Side-chain swaps in a nanobody against an archaeal nuclease domain protein

The target was the Phage-Barnase-EndoU-ColicinE5/D-RelE like nuclease 2 domain-containing protein of Candidatus Bathyarchaeota archaeon.

Target sequence: MEGCDEFTVSDNVVKHVFKRHRDWVNMIGLRSVEDVKTFMMDVLKRPDEVYRDNFNGNIRYFLRRISDDYWLCVITVGSEARTAYLINQKKYSRYRVARWL

Starting nanobody, numbered sequentially along the chain: QVQLVESGGGLVQAGGSLRLSCAASRRTGILLYMAWFRQAPGKEREFVAKIHVYSGSTTYGDSVKGRFTISRDNAEYLVYLQMDSLKPEDTAVYYCAASRTIVRGTSPDEFDYWGQGTQVTVSS

Structure prediction before any mutation:
Amino acid sequence: MEGCDEFTVSDNVVKHVFKRHRDWVNMIGLRSVEDVKTFMMDVLKRPDEVYRDNFNGNIRYFLRRISDDYWLCVITVGSEARTAYLINQKKYSRYRVARWL
Amino acid sequence: QVQLVESGGGLVQAGGSLRLSCAASRRTGILLYMAWFRQAPGKEREFVAKIHVYSGSTTYGDSVKGRFTISRDNAEYLVYLQMDSLKPEDTAVYYCAASRTIVRGTSPDEFDYWGQGTQVTVSS
């Protein structure tokens, strides 16, 4: 099954993440736009956990643990990635109760 | 599931060189660090070197600095340990290790996956 071909991570989104979300990009040690794209695609293909937004079912949250303290969260609308950012344990716990199905 | 297989061990005279290889056969595509450890009989497992998969940044144990070089071939899913100026004290089983998460230190506990090891013997 080729489920990994179902997602799109556009160059514009990757450039946005590379420019605006430097905290996790630097934390993981990613050096280029291509590295960011590859890592985001891998999170979408092999997530540790996946949740749907309780308000908008077209939104999904793909999580991968990257350290004891942090998860990387890639967000999609439909099959298209829109951004990626860090979630700490406190935000994870709150989203589990208040945002995710 | 990640599987690590070491090769390149053997017998070598003091002052000689040896190159170890570690192949990651089933990938997640998402290992962040790879490393070498070694264990001599009756001793605890000792950190040798680690490399960051994306940046190529390296860290070495004090006993091997300047003599050993860790490197990676991303296209082949291979990690290498070039060992030069070998001493009898380098005799050990050498293990490849890998982590899916950020590794800040040099403890074996920070690594998720381990190979079965390859013997290196350095004679006088």

All structures and changes in binding described here were computed predictions, not laboratory measurements.

Mutant 1. Arg27→Trp and Gly29→Phe, both in the nanobody's CDR1, were predicted to bind far worse than the starting design. Arg27 had sat near the like-charged target Arg46, and Gly29 had only grazed target Asp42. The mutant had no reliable placement on the target. Two large rings may have crowded this edge of the site, or the loop may have needed the flexibility of glycine.

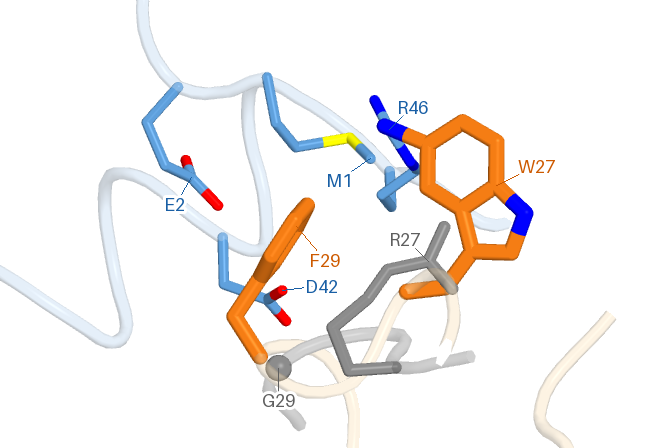
Arg27→Trp and Gly29→Phe with target Asp42 and Arg46, showing old side chains in gray, new ones in orange and target residues in blue. Throughout, dashed lines are the polar contacts of just the one model drawn; a bond that most other predictions lack is treated as absent in the text.

Mutant 2. Leu32→Trp, alone in CDR1, made predicted binding much worse. The leucine had rested against target Ile28 and Phe39, two hydrophobic helix residues, and no dependable pose emerged with tryptophan. Since both side chains are hydrophobic, the indole was probably too large or the wrong shape for this patch.

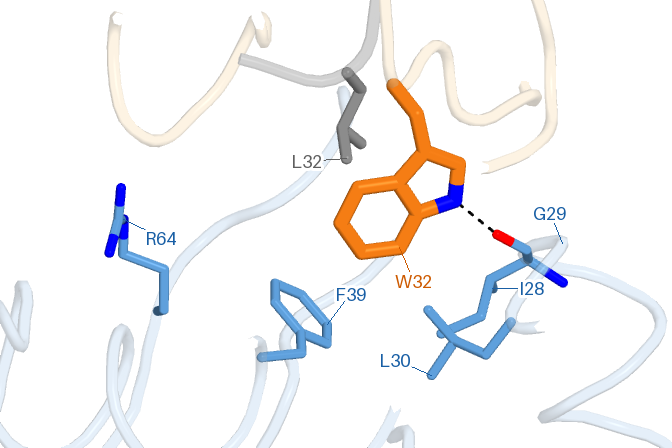
Leu32→Trp with target Ile28, Phe39 and Arg64.

Mutant 3. With Arg27→Asn and Ile30→Lys in CDR1, the nanobody was predicted to bind far worse. Ile30 had packed against target Phe39 and Asp42, while its backbone hydrogen-bonded to target Arg64. The mutant's position was uncertain. Asparagine removed a positive charge near target Arg46, but lysine may have put another in an unfavorable spot near Arg64.

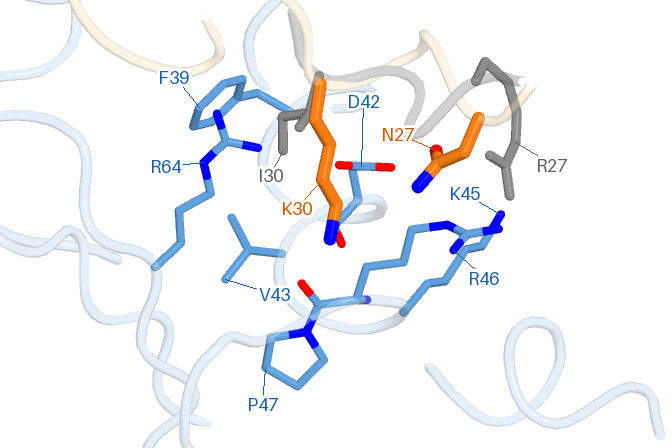
Arg27→Asn and Ile30→Lys with target Phe39, Asp42, Arg46 and Arg64.

Mutant 4. Tyr54→Ile in CDR2 and Ile102→Phe in CDR3 gave much worse predicted binding. Tyr54 had lain against target Leu30, Asp35 and Phe39. Ile102 had touched target Met27 and formed a backbone-to-backbone hydrogen bond with Ile66 on a target strand. No clear binding mode remained, and either the lost ring at 54 or the added bulk at 102 could have been responsible.

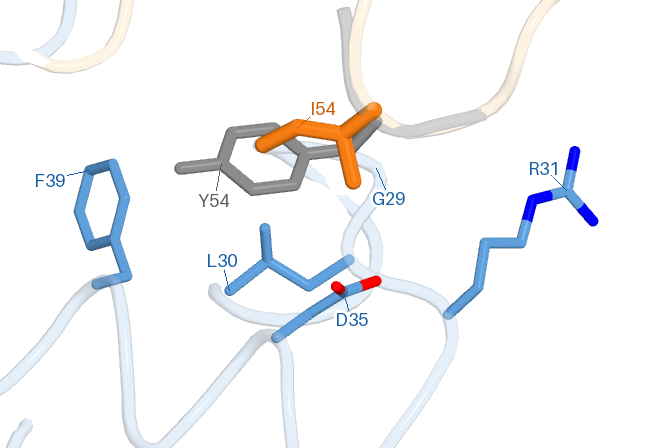
Tyr54→Ile with target Leu30, Asp35 and Phe39.

Mutant 5. The CDR1 pair Gly29→Gln and Leu32→Arg was also predicted to bind far worse, and could not be placed with confidence. Arginine put a charge where leucine had covered target Ile28 and Phe39, a poor chemical match. Replacing the nanobody's glycine, which had hardly touched target Asp42, may also have altered the loop.

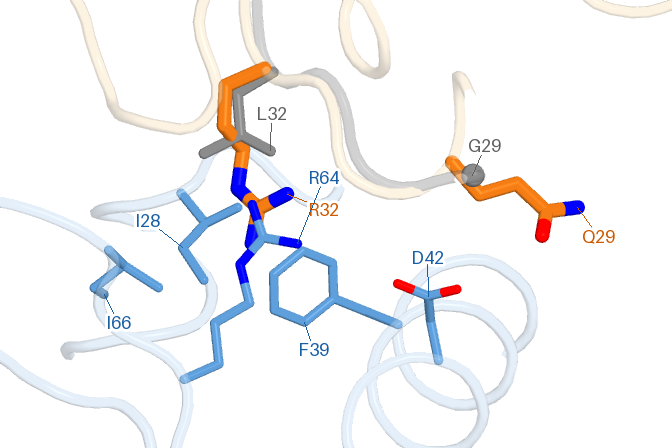
Gly29→Gln and Leu32→Arg with target Ile28, Phe39 and Asp42.

Mutant 6. The single CDR3 swap Arg100→Tyr caused a large drop in predicted binding. Arg100 had formed a salt bridge with target Asp48, and had packed against target Arg64 and hydrogen-bonded to it through the backbone. Tyrosine cannot make that salt bridge, and no convincing complex resulted. The pairing with Asp48 apparently outweighed any repulsion between the two arginines.

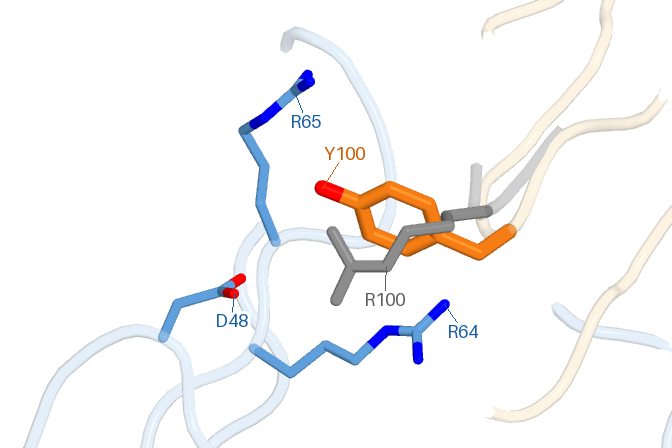
Arg100→Tyr with target Asp48, Arg64 and Arg65.

Mutant 7. Tyr54→Ser and Ser55→Glu, neighbors in CDR2, left the nanobody predicted to bind much worse. Ser55 had touched target Arg31, so glutamate offered a possible charge pair, yet the mutant found no settled pose. Serine at 54 was probably too small to replace the ring's contacts with target Leu30, Asp35 and Phe39, although the two swaps were not separated.

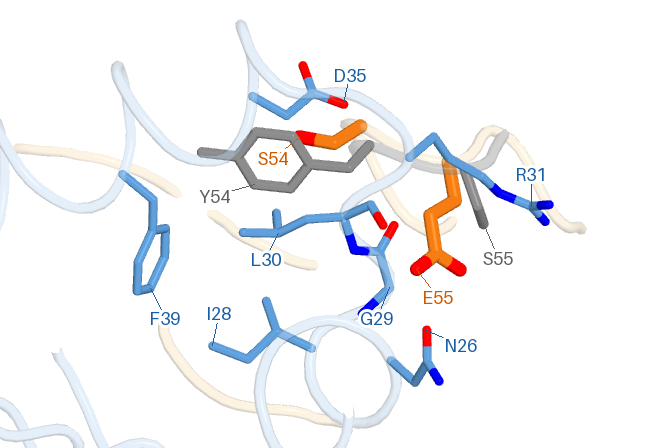
Tyr54→Ser and Ser55→Glu with target Leu30, Arg31, Asp35 and Phe39.

Mutant 8. Arg27→Glu in CDR1 with His52→Asn in CDR2 was predicted to bind better, and this mutant replaced the starting design as the current lead. Glu27 made no persistent target contact, but the like-charge approach to target Arg46 was gone. Asn52 kept the histidine's hydrogen bond to the backbone of target Ile28 and gave up its packing on target Gly29. The nanobody's Ser55 also lost touch with target Arg31. Relief of repulsion or a more compact hydrogen-bonding group could have helped, but neither swap was tested alone.

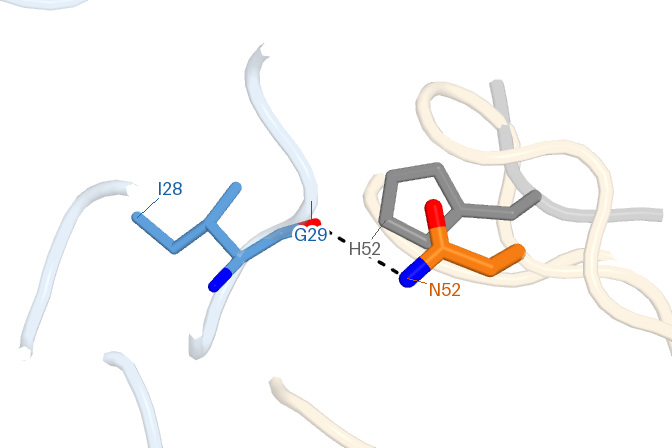
His52→Asn with target Ile28 and Gly29.

Mutant 9. Arg104→Tyr in CDR3 was predicted to bind far worse than the current lead, with no trustworthy pose. The arginine had only brushed target Ser67, so its direct contacts did not explain a loss this large. It may have supported the loop's shape or supplied a longer-range attraction.

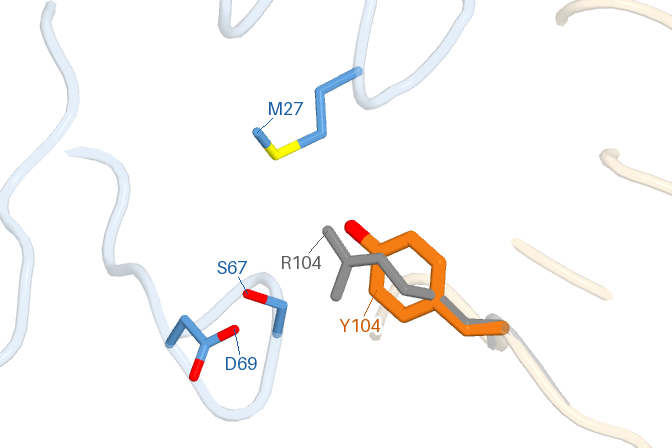
Arg104→Tyr with target Met27, Ser67 and Asp69.

Mutant 10. Combining Thr28→Glu and Leu32→Trp in CDR1 made predicted binding far worse and left the pose unresolved. Thr28 had made only glancing contact with target Asp42 and Arg46, while Leu32 still lay on target Ile28 and Phe39. Tryptophan alone had caused a large loss in mutant 2, so it was the likelier cause, and little could be concluded about the glutamate.

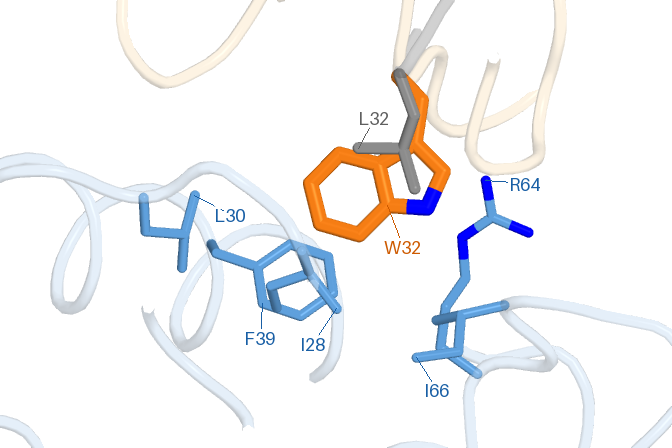
Leu32→Trp with target Ile28, Leu30 and Phe39.

Mutant 11. For Tyr54→Asn in CDR2 with Ile102→Gln in CDR3, the prediction was much worse binding. In the current lead, Tyr54 packed on target Gly29, Leu30 and Asp35, and Ile102 on target Met27. The mutant had no well-defined placement. Glutamine could in principle have kept the backbone bond to target Ile66, but both polar amides offered less nonpolar surface for packing.

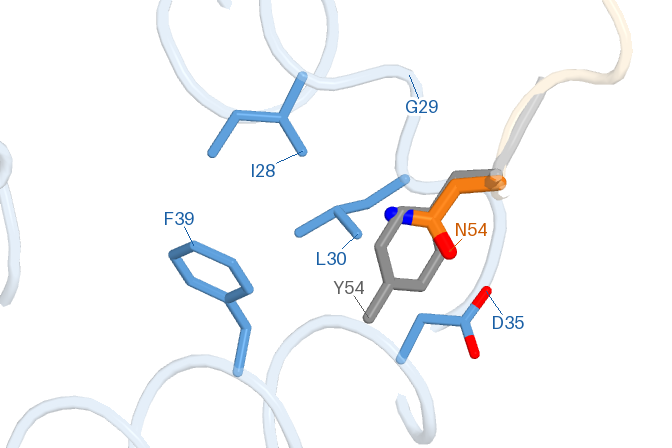
Tyr54→Asn with target Gly29, Leu30 and Asp35.

Mutant 12. On its own, Tyr54→Lys in CDR2 was predicted to bind far worse. Lysine might have paired with target Asp35, but no reliable complex appeared. This swap isolated position 54 and suggested that a flexible, charged chain could not stand in for the broad ring lying against target Gly29 and Leu30.

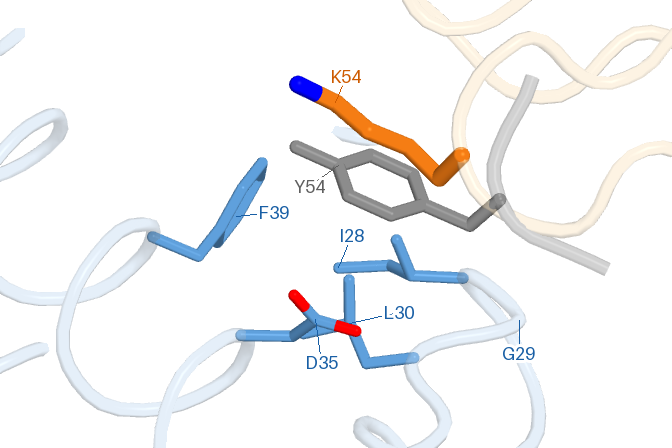
Tyr54→Lys with target Gly29, Leu30, Asp35 and Phe39.

Mutant 13. Leu32→Arg in CDR1 and Arg100→Pro in CDR3 sharply worsened predicted binding. The swaps removed both the leucine that covered target Ile28 and Phe39 and the arginine that paired with target Asp48, and the pose became uncertain. Proline also lacks a backbone NH and restricts the loop, which may have disturbed the hydrogen bond to target Arg64.

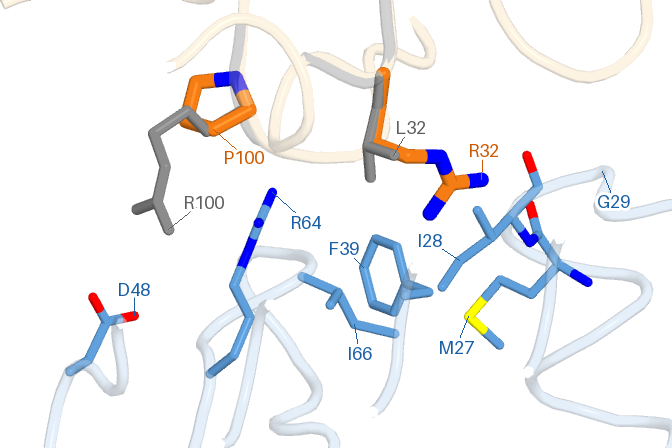
Leu32→Arg and Arg100→Pro with target Ile28, Phe39, Asp48 and Arg64.

Mutant 14. The nanobody carrying Ile30→Phe in CDR1 and Tyr54→Leu in CDR2 was predicted to bind much worse. Ile30 had fitted against target Thr38, Phe39 and Asp42, with backbone hydrogen bonds to Asp42 and Arg64. The mutant could not be positioned reliably. Phenylalanine may have been too bulky there, but the loss of Tyr54 from target Gly29, Leu30 and Asp35 could have sufficed.

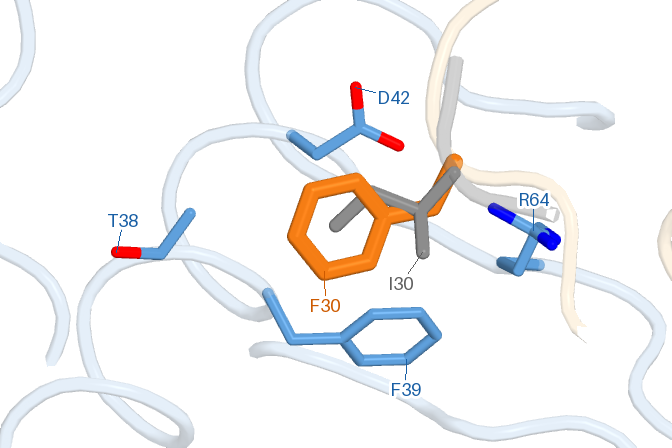
Ile30→Phe with target Thr38, Phe39, Asp42 and Arg64.

Mutant 15. Thr28→Phe in CDR1 was predicted to bind better and was carried forward as the current lead. Threonine had skimmed target Asp42 and Arg46, whereas phenylalanine made no lasting target contact. The changes lay elsewhere. The nanobody's Ile30 moved from target Thr38 and Phe39 onto Arg46 and lost its backbone bond to Asp42. Its Tyr54 gained packing on target Thr38 and a hydrogen bond to Asp42. The benefit therefore seemed indirect, arising from a shift in how the loops sat on the target.

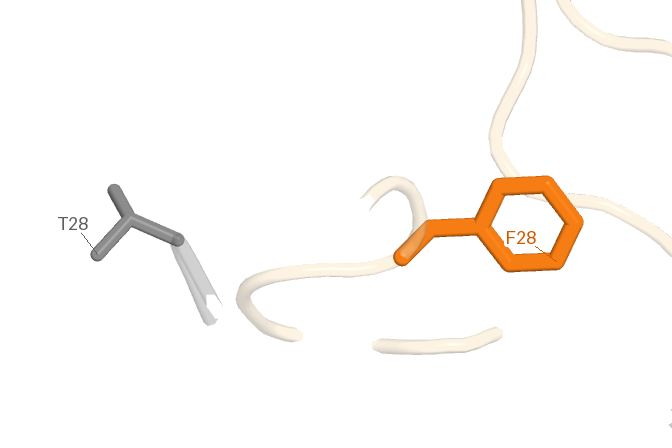
Thr28→Phe, with no target residue close enough to be drawn.

Mutant 16. Phe28→Arg and Ile30→Val in CDR1 were together predicted to bind better, and both entered the current lead. Arg28, like the phenylalanine, had no consistent contact with the target. Val30 retained the backbone hydrogen bond to target Arg64 but no longer packed on Arg46, and the nanobody's Leu32 lost contact with target Phe39. These losses did not explain the gain. The swaps may have let CDR1 settle more easily, though their separate contributions were unknown.

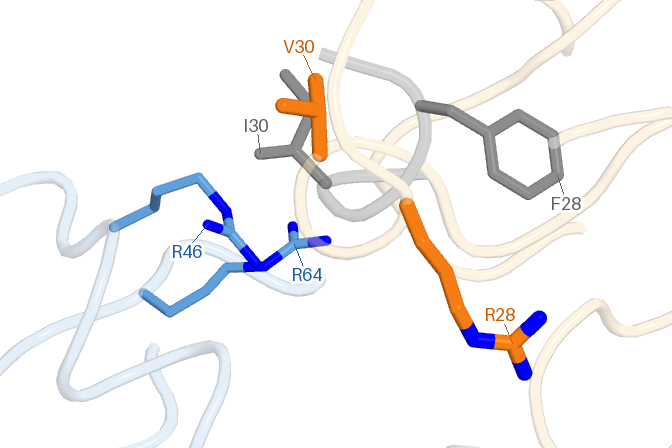
Phe28→Arg and Ile30→Val with target Arg46 and Arg64.

Mutant 17. Glu27→Arg with Val30→Asn in CDR1 left predicted binding about the same, and the current lead was retained. By this stage Glu27 packed against target Arg46 and formed a salt bridge with it, whereas the restored arginine made no steady contact. Asn30 preserved the backbone bond to target Arg64. Unless the swaps offset each other, this suggested that the salt bridge was dispensable and that position 30 now worked mainly through its backbone.

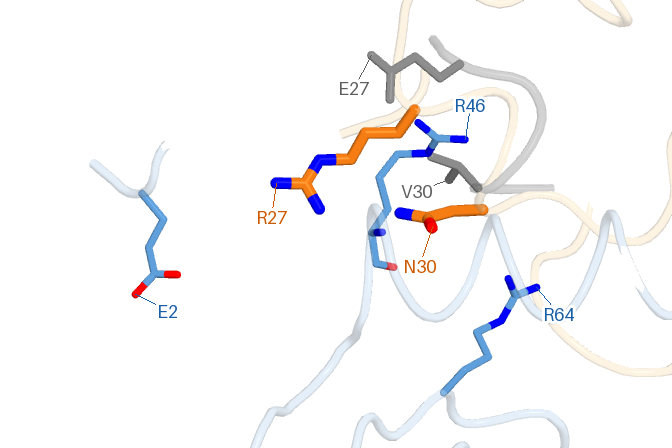
Glu27→Arg and Val30→Asn with target Glu2, Arg46 and Arg64.

Mutant 18. Leu32→Gln in CDR1 with Arg100→Ile in CDR3 was predicted to bind far worse, and no credible pose was obtained. Glutamine put a polar group where leucine had packed on target Ile28, and isoleucine could not continue the salt bridge to target Asp48. Either could explain the loss, as other swaps at each position had caused large drops alone.

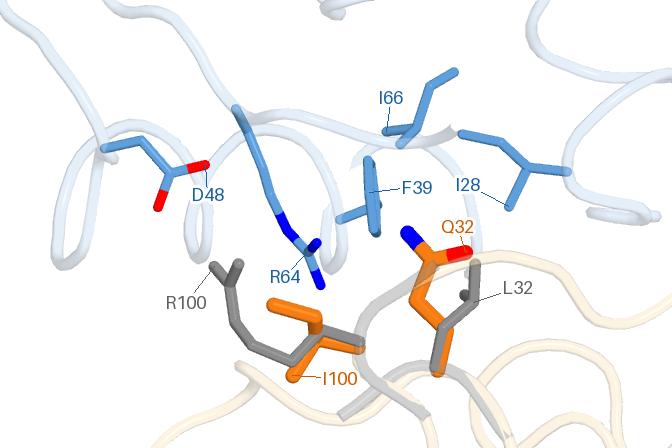
Leu32→Gln and Arg100→Ile with target Ile28, Asp48 and Arg64.

The best design overall was mutant 16, which differed from the start by Arg27→Glu, Thr28→Arg, Ile30→Val and His52→Asn. It was predicted to bind far better than the starting nanobody, although its modelled interface was only moderately confident.

Final sequence: QVQLVESGGGLVQAGGSLRLSCAASRERGVLLYMAWFRQAPGKEREFVAKINVYSGSTTYGDSVKGRFTISRDNAEYLVYLQMDSLKPEDTAVYYCAASRTIVRGTSPDEFDYWGQGTQVTVSS

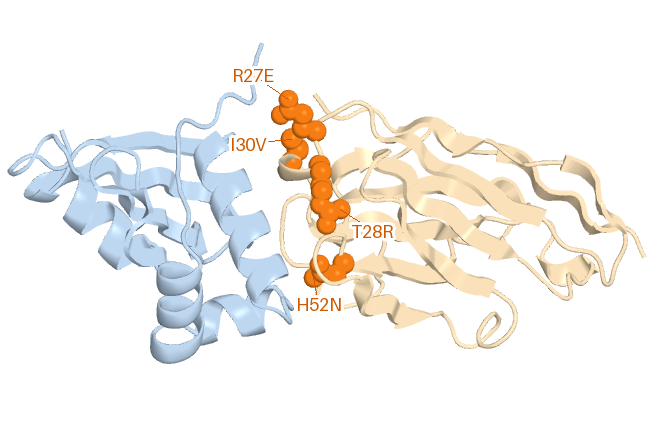
The final complex, with the target in pale blue, the nanobody in pale orange and side chains that differ from the start as orange spheres.

The predictions favored keeping three nanobody side chains, each of which gave a large loss when swapped alone. Position 32 suited a medium-sized aliphatic residue, leucine, against target Ile28. Position 54 suited tyrosine, whose ring finally lay against target Leu30, Thr38, Phe39 and Asp42, with a hydrogen bond to Asp42. Position 100 suited arginine, paired with target Asp48. Arg104 was also best kept, for reasons its contacts did not reveal.

Around these, the final model placed the nanobody's Thr101 on target Ile66 and Ser67, and its Ile102 on target Met27, Ile28 and Ile66, with a backbone bond to Ile66. Ile102 and the nanobody's Gly29 were changed only in paired swaps, so the case for keeping them was weaker. In CDR2, small polar residues supplied hydrogen bonds: Asn52 and Ser55 to the backbone of target Ile28 and Gly29, respectively, and Ser57 to target Arg31.

The room for change lay mainly at nanobody positions 27, 28 and 30. In the later designs, 27 accepted either charge, 28 accepted large residues without steady target contact, and 30 accepted compact valine or asparagine while keeping its backbone bond to target Arg64. The predictions argued against bulky or polar replacements for Leu32, nonaromatic replacements for Tyr54 and removal of the charge at 100, and less firmly against lysine or phenylalanine at 30.